# Mutants of a nanobody against a bacterial DNA repair protein

The target was a bacterial DNA repair protein.

Target sequence: MTVEQRHNAAMEKFFAEHPHLLAEIQSVKPAVIEACGLTVSEYREQQRSVVFFEAARRQGLDVTELVIRLVATSPEQAQEWRLDHQRKLAEALGMDWDEYRTLNRIAD

Starting nanobody, numbered sequentially rather than by an antibody scheme: EVQLVESGGGLVQPGRSLTLSCAASGFLLSMKMDGWYRQAPGKQRELVAAITDDNEWYADSVKGRFTISRDNAKNSIYLQMNSLRPEDTALYYCAAYDGAKARLYWGQGTQVTVSS

In silico complex, binder last:
């Protein structure tokens, strides 16, 4: 699974487990949304992300950790995905892996 | 849509200070790490400073002179640049990493020129 696929799967599982939260998002009338300059699809996608991130925050987790807790099927997969996120972030920033690990206090 | 807007650049004399600001607008709920980059004419863009929730990192060329900070309430990051030198002359960009999409978002840059 790609990082984005893991995130999308986590959101689907989260809202399957919290249907009232999804219903609240869907209850906003299209005309109200469109008056604000958004399509209904844009609004609903944004609000799903807001609610999901707030759920992570309320648990004291960053969003990546909530994703892993919802979608990883083993402790080994969870650890692999934690390291993969860290390596991708180091690459995106243009940081050497050793410098990145020191910055984030990550052991090998 | 995510937008990052830098400000605070300008022309200053060597030895002086500037504070750069980067304000994020739009939808930024999945950012994990922020950074300041710079690009001088004819050179590659380089990471100058980065900040996480717990730590800061600085390029050797700016250690002791530059300080990165974040204000989560204002959705902003800052670069305090002290003891500026002519070699600090560059276009300065802020960047924020979206961990949900594994994507780095960039600002358009603010020019810093250090000259007599």
């Amino acid at each position: 699974m790609t990082v984005e696929q893991r995130h999308n799967a986590a959101m689907e599982k989260f809202f399957a487990e919290h249907p009232h939260l999804l219903a609240e998002i869907q209850s906003v009338k299209p005309a109200v949304i469109e008056a604000c300059g958004l399509t209904v699809s844009e609004y609903r996608e944004q609000q799903r992300s807001v609610v999901f991130f707030e759920a992570a925050r309320r648990q004291g987790l960053d969003v990546t950790e909530l994703v892993i807790r919802l979608v990883a099927t083993s402790p080994e997969q969870a650890q692999e995905w934690r390291l993969d996120h860290q390596r991708k972030l180091a690459e995106a920033l243009g940081m050497d892996w050793d410098e990145y690990r020191t910055l984030n206090r990550i052991a090998d | 849509e995510v937008q990052l807007v830098e400000s605070g650049g300008g022309l200053v004399q060597p030895g002086r200070s500037l504070t750069l600001s980067c304000a994020a607008s739009g939808f930024l709920l999945s950012m994990k790490m922020d950074g300041w980059y710079r690009q001088a004419p004819g050179k590659q863009r380089e990471l100058v400073a980065a900040i996480t929730d717990d730590n800061e990192w600085y390029a050797d060329s700016v250690k002791g002179r530059f300080t990165i900070s974040r204000d989560n309430a204002k959705n902003s990051i800052y670069l305090q640049m002290n003891s500026l030198r002519p070699e600090d002359t560059a276009l300065y960009y802020c960047a924020a990493y979206d961990g949900a999409k594994a994507r780095l978002y960039w600002g358009q840059g603010t020019q810093v020129t250090v000259s007599s």

None of these binders was made or assayed, so every structure and outcome is a prediction.

## L29K/A100N

The mutant L29K/A100N was inferior by the score to the starting design, which remained the running best. In the starting binder, L29 of CDR1 lay against target V50 and F53, and A100 of CDR3 against target H7. The mutant could not be placed reliably, so its contacts were unknown. A charged lysine would plausibly suit the nonpolar V50 and F53 poorly, but neither mutation was tried alone.

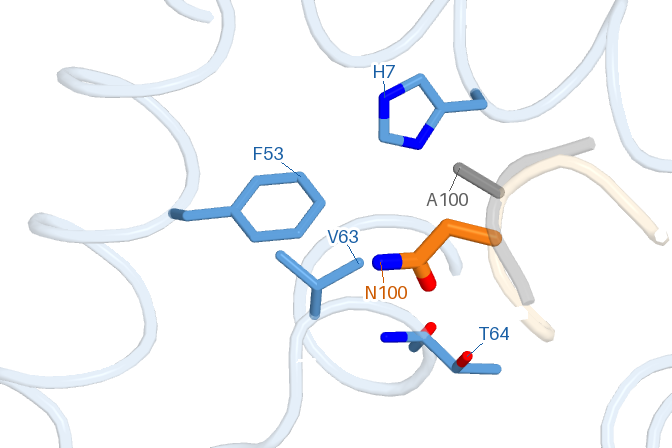
A100N laid onto the earlier pose near target H7, F53, V63 and T64, with the old side chain gray, the new one orange and target residues blue. Only one of the repeated predictions is pictured each time, with dashes for its possible hydrogen bonds; the discussion ignores those that don't recur across predictions.

## M33H/A50L

M33H/A50L proved superior by the score and became the running best. Neither M33 in CDR1 nor A50 in CDR2 had made a consistent contact. The new H33 packed against target L89, L93 and N104 and formed a hydrogen bond to N104, while L50 reached target L93 and L103. Elsewhere, binder W57 gained a hydrogen bond to target E99 and binder L104 met target L93, although L29 left target V50. Fuller coverage of the target's leucines may explain the gain, but this comparison could not divide it between the mutations.

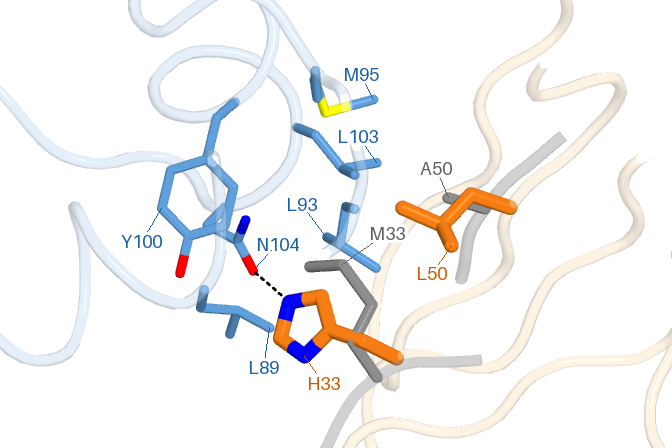
M33H/A50L with target L89, L93, M95, Y100, L103 and N104.

## G99V

Adding G99V in CDR3 gave a superior score, and the mutation was carried forward. The glycine had only grazed target V3, whereas the valine packed against target F53 and V63. Binder L29 also recovered target V50, and L50 lost target L103. The branched, nonpolar side chain probably covered a hydrophobic patch that glycine had left open.

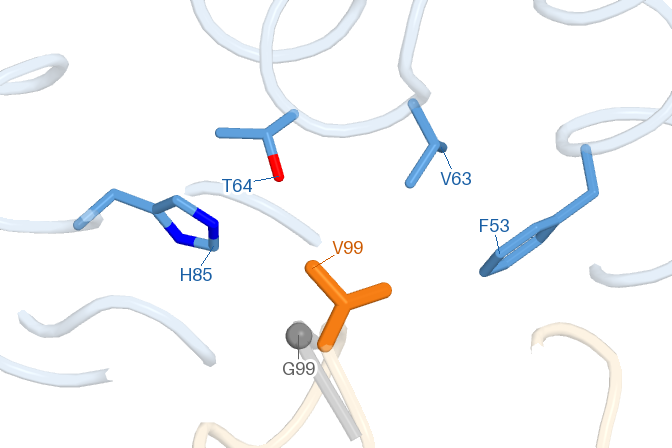
G99V with target F53, V63, T64 and H85.

## H33D

By the score, H33D was inferior to the running best. Both side chains touched target L89, so the contacts alone did not account for the difference. One likely cost was placing a carboxylate, which prefers to stay hydrated, against a leucine, where a neutral histidine ring is more easily buried.

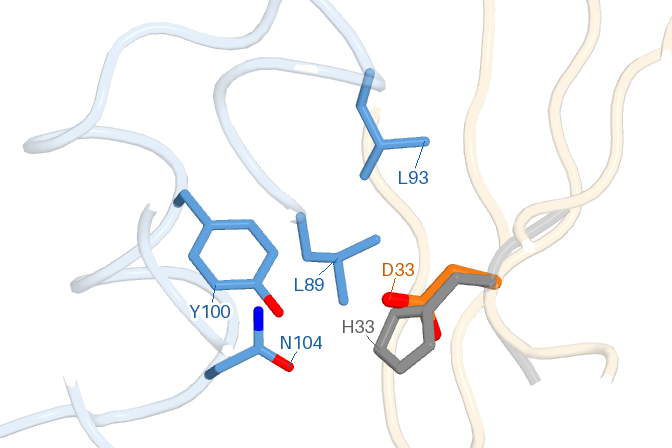
H33D with target L89, L93, Y100 and N104.

## L104I

The CDR3 mutation L104I scored as inferior. Isoleucine kept the leucine's packing against target A92 and L93, and binder L50 regained target L103, so no lost contact explained the result. Isoleucine branches closer to the backbone and may have fitted this helical surface less comfortably.

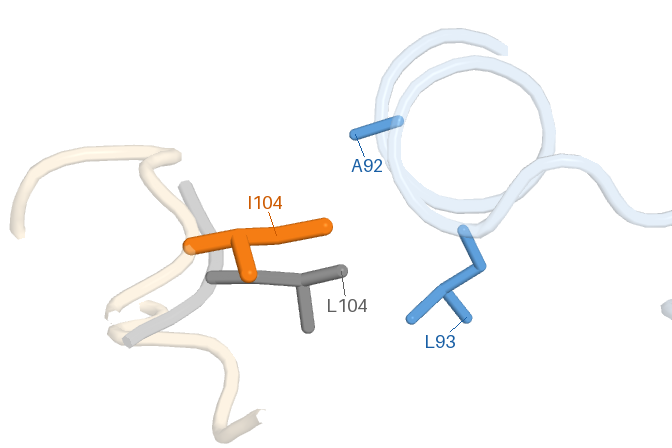
L104I with target A92 and L93.

## D98S/V99E

Together, D98S/V99E made the binder inferior by the score. Position 98 had no lasting contact as either residue. At position 99, glutamate gave up the valine's packing on target F53 and V63, instead touching target H85 and hydrogen bonding to target T64, including its backbone. It also lay near the like charge of target D62. In CDR1, F27 moved from target Q46 to F53, K32 packed against target D62, and L29 lost target V50. The new hydrogen bonds apparently did not repay the repulsion and lost hydrophobic packing, though D98S may also have contributed.

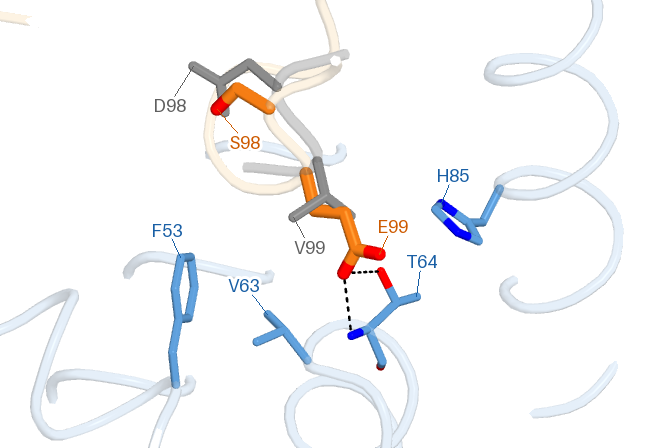
D98S/V99E with target F53, V63, T64 and H85.

## W57Y/Y97F

The score placed W57Y/Y97F as inferior to the running best. In CDR2, W57 had spanned target M95, E99 and L103. The smaller tyrosine kept the first two and hydrogen bonded to E99, but lost L103. In CDR3, F97 retained the packing on target L89 and A92. Further contacts appeared between binder H33 and target N104, binder L50 and target L103, and binder D54 and target R105, this one a backbone hydrogen bond. Reduced coverage at position 57 may have mattered, but its effect was not separated from that of Y97F.

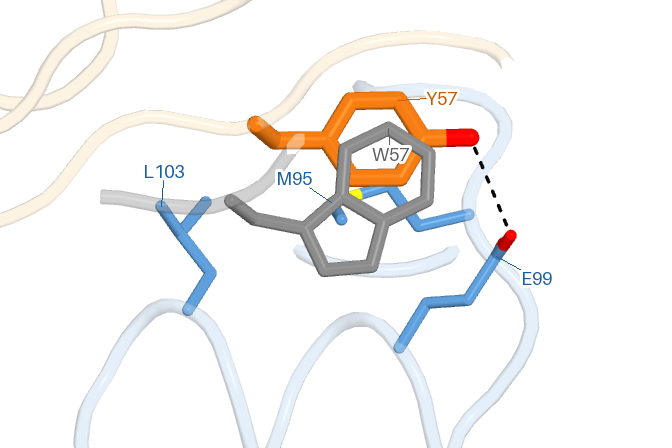
W57Y with target M95, E99 and L103.

## Y97F

On its own, Y97F was inferior by the score, so it could have accounted for some or all of the preceding result. The ring still rested on target L89 and A92, and the only loss was between binder F27 and target S49. The tyrosine hydroxyl thus seemed useful, although no hydrogen bond to the target showed why.

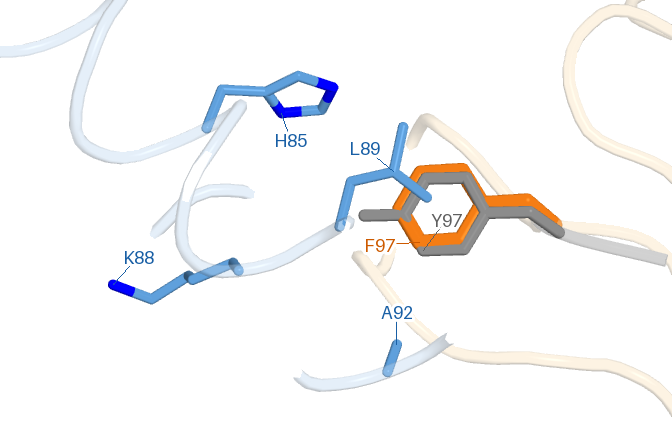
Y97F with target H85, K88, L89 and A92.

## A102R

A102R in CDR3 was far inferior by the score. Arginine touched target V3, as alanine had, but binder F27 lost its packing on target Q46, S49 and V50. Across the interface, binder H33 and L50 gained target N104 and L103, respectively, and D54 made a backbone hydrogen bond to target R105. This pattern suggested that the long, charged side chain shifted the binder and lifted F27 off its helix.

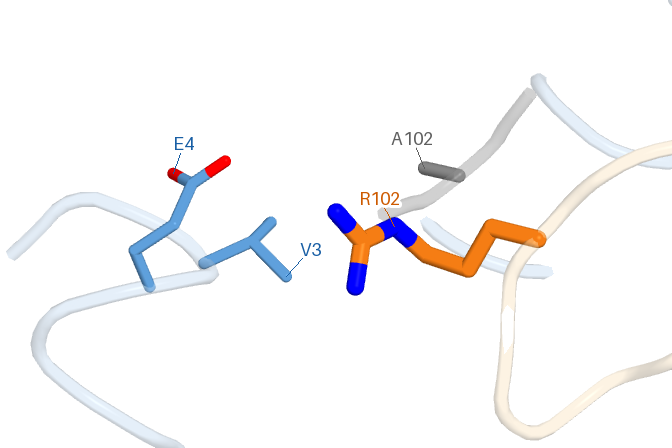
A102R with target V3 and E4.

## S30K/K101S

With S30K/K101S, the score was inferior to that of the running best. In CDR1, S30 had brushed target F53, and the lysine found no stable partner. In CDR3, position 101 stayed at the fringe of target E4. Binder L50 regained target L103. These marginal changes neither explained the outcome nor singled out one mutation.

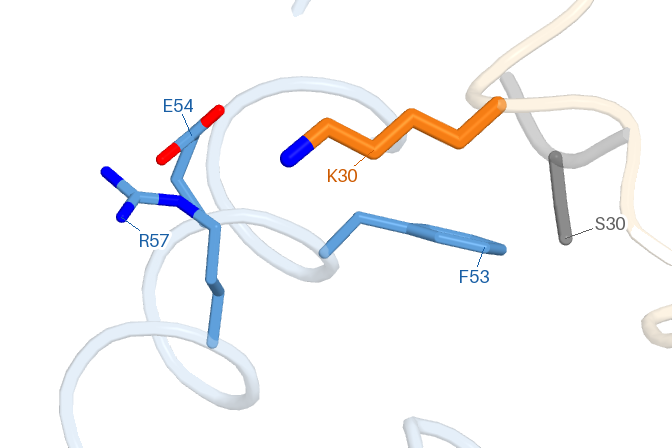
S30K with target F53, E54 and R57.

## L29F

L29F was about level with the running best by the score and was not kept. Leucine had packed against target S49, V50 and F53, whereas phenylalanine only skimmed S49 and F53. Meanwhile, binder F27 exchanged target Q46 for F53, and L50 reached target L103. These adjustments may have offset the looser fit at position 29.

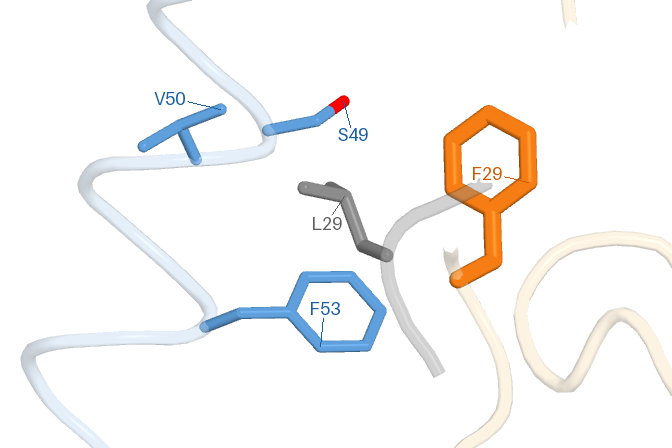
L29F with target S49, V50 and F53.

## E56I

The CDR2 mutant E56I was superior by the score and took over as the running best. Both side chains made only glancing contact with target L103, so new packing did not explain the gain. Removing a negative charge from an acidic loop, which also carried D53 and D54, may have helped, or isoleucine may have steadied the backbone between binder N55 and W57.

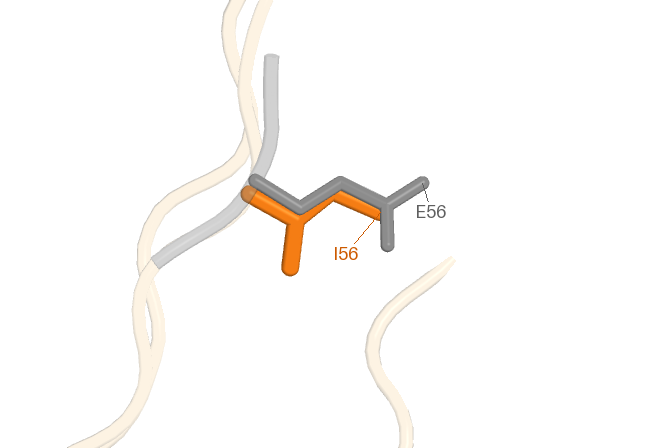
E56I, with no target residue near enough to be drawn.

## D34A

D34A left the score essentially unchanged, and the running best kept its aspartate. Neither residue at this CDR1 position engaged the target consistently. Binder N55 switched its hydrogen bond from the backbone of target L103 to target N104, and V99 lost target V63. The indifference was consistent with a side chain outside the interface.

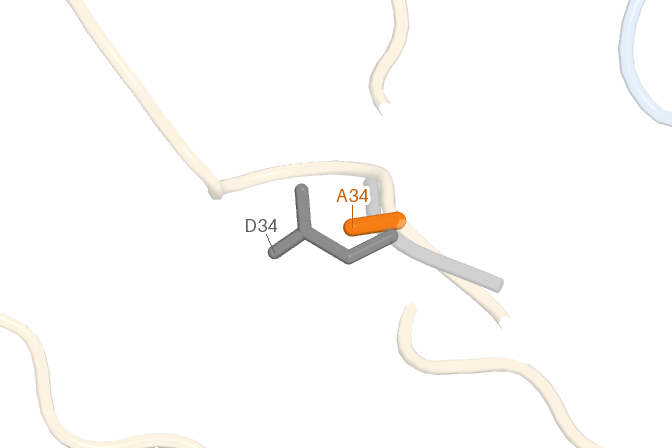
D34A, with no target residue within drawing range.

## W57V

By the score, W57V was greatly inferior. Tryptophan had covered target M95, E99 and L103, of which valine reached only L103. Binder N55 also lost its hydrogen bond to the backbone of target L103, and V99 came away from target F53. The broad indole ring probably bridged a surface that a small aliphatic group could not, in keeping with the reduced reach of tyrosine in W57Y/Y97F.

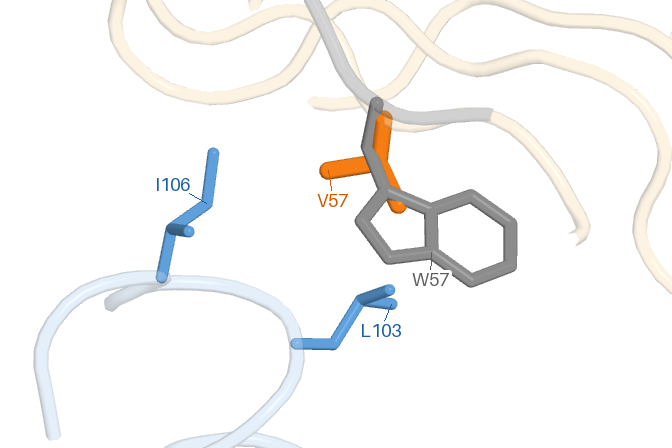
W57V, with the old binder laid onto the new pose, beside target L103 and I106.

## N55I

N55I in CDR2 produced a far inferior score. Asparagine had both packed against target L103 and hydrogen bonded to its backbone. Isoleucine, whose side chain cannot form such a bond, kept only the packing. Binder V99 also lost target V63, and binder L104 lost target L93. The amide therefore seemed to be a polar anchor that helped to position the wider interface.

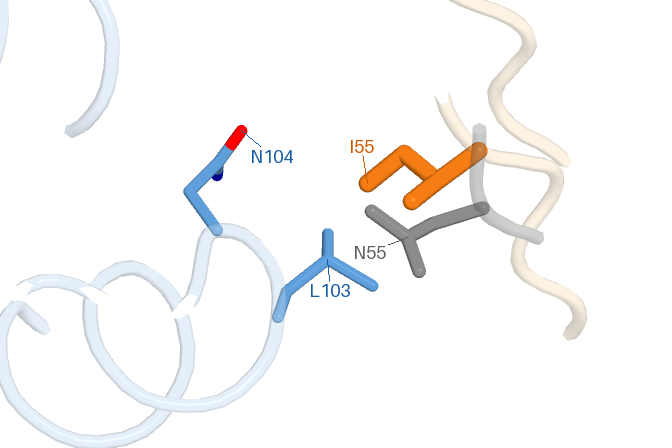
N55I with target L103 and N104.

## L50A

L50A, which restored the starting residue, was superior by the score and was retained. Leucine had packed against target L93, while alanine scarcely reached target M95. However, binder T52 now packed against target Y100 and hydrogen bonded to target N104, and N55 moved its hydrogen bond from the backbone of target L103 to N104. The smaller residue probably let CDR2 settle against this helix. The result also suggested that M33H had supplied the gain in M33H/A50L, although the background had changed in between.

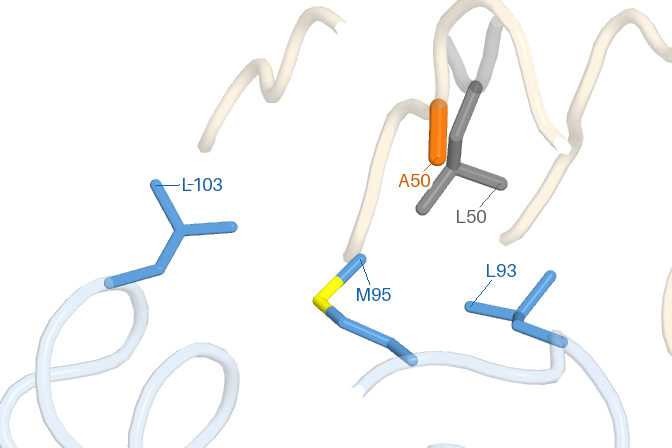
L50A with target L93, M95 and L103.

## M33H/E56I/G99V

The best design overall carried M33H/E56I/G99V. It was far superior to the start by the score, and its interface was predicted with confidence.

Final sequence: EVQLVESGGGLVQPGRSLTLSCAASGFLLSMKHDGWYRQAPGKQRELVAAITDDNIWYADSVKGRFTISRDNAKNSIYLQMNSLRPEDTALYYCAAYDVAKARLYWGQGTQVTVSS

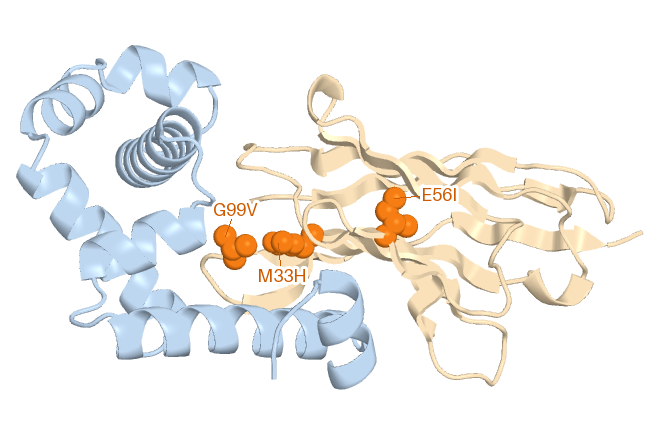
The whole final complex, with the target pale blue, the binder pale orange and the side chains that differ from the start as orange spheres.

## What the predictions favored

The predictions favored a binder that covered the target's nonpolar helical surfaces with side chains of matching size. Around target L89, A92 and L93, these were histidine at binder position 33, tyrosine at 97 and leucine at 104, supported by framework Y37 and its hydrogen bond to the backbone of target L93. On the helix bearing target Q46, S49, V50 and F53, they were the hydrophobic F27, L29 and V99. The small binder residues A100 and A102 lay against target H7 and V3.

In CDR2, the preference was for a broad tryptophan at 57 over target M95 and L103, with the polar T52 and N55 hydrogen bonding to target N104. Alanine was favored over leucine at 50, and isoleucine over glutamate at 56. Binder D53 remained near the like charge of target D62, a possible liability that no mutant examined.

The changes most strongly disfavored for predicted binding were a valine in place of W57, an isoleucine in place of the N55 amide and a bulky arginine at 102. The predictions also argued against aspartate at 33, against the conservative Y97F and L104I and, less certainly because the mutations came in pairs, against charged residues at 29 and 99.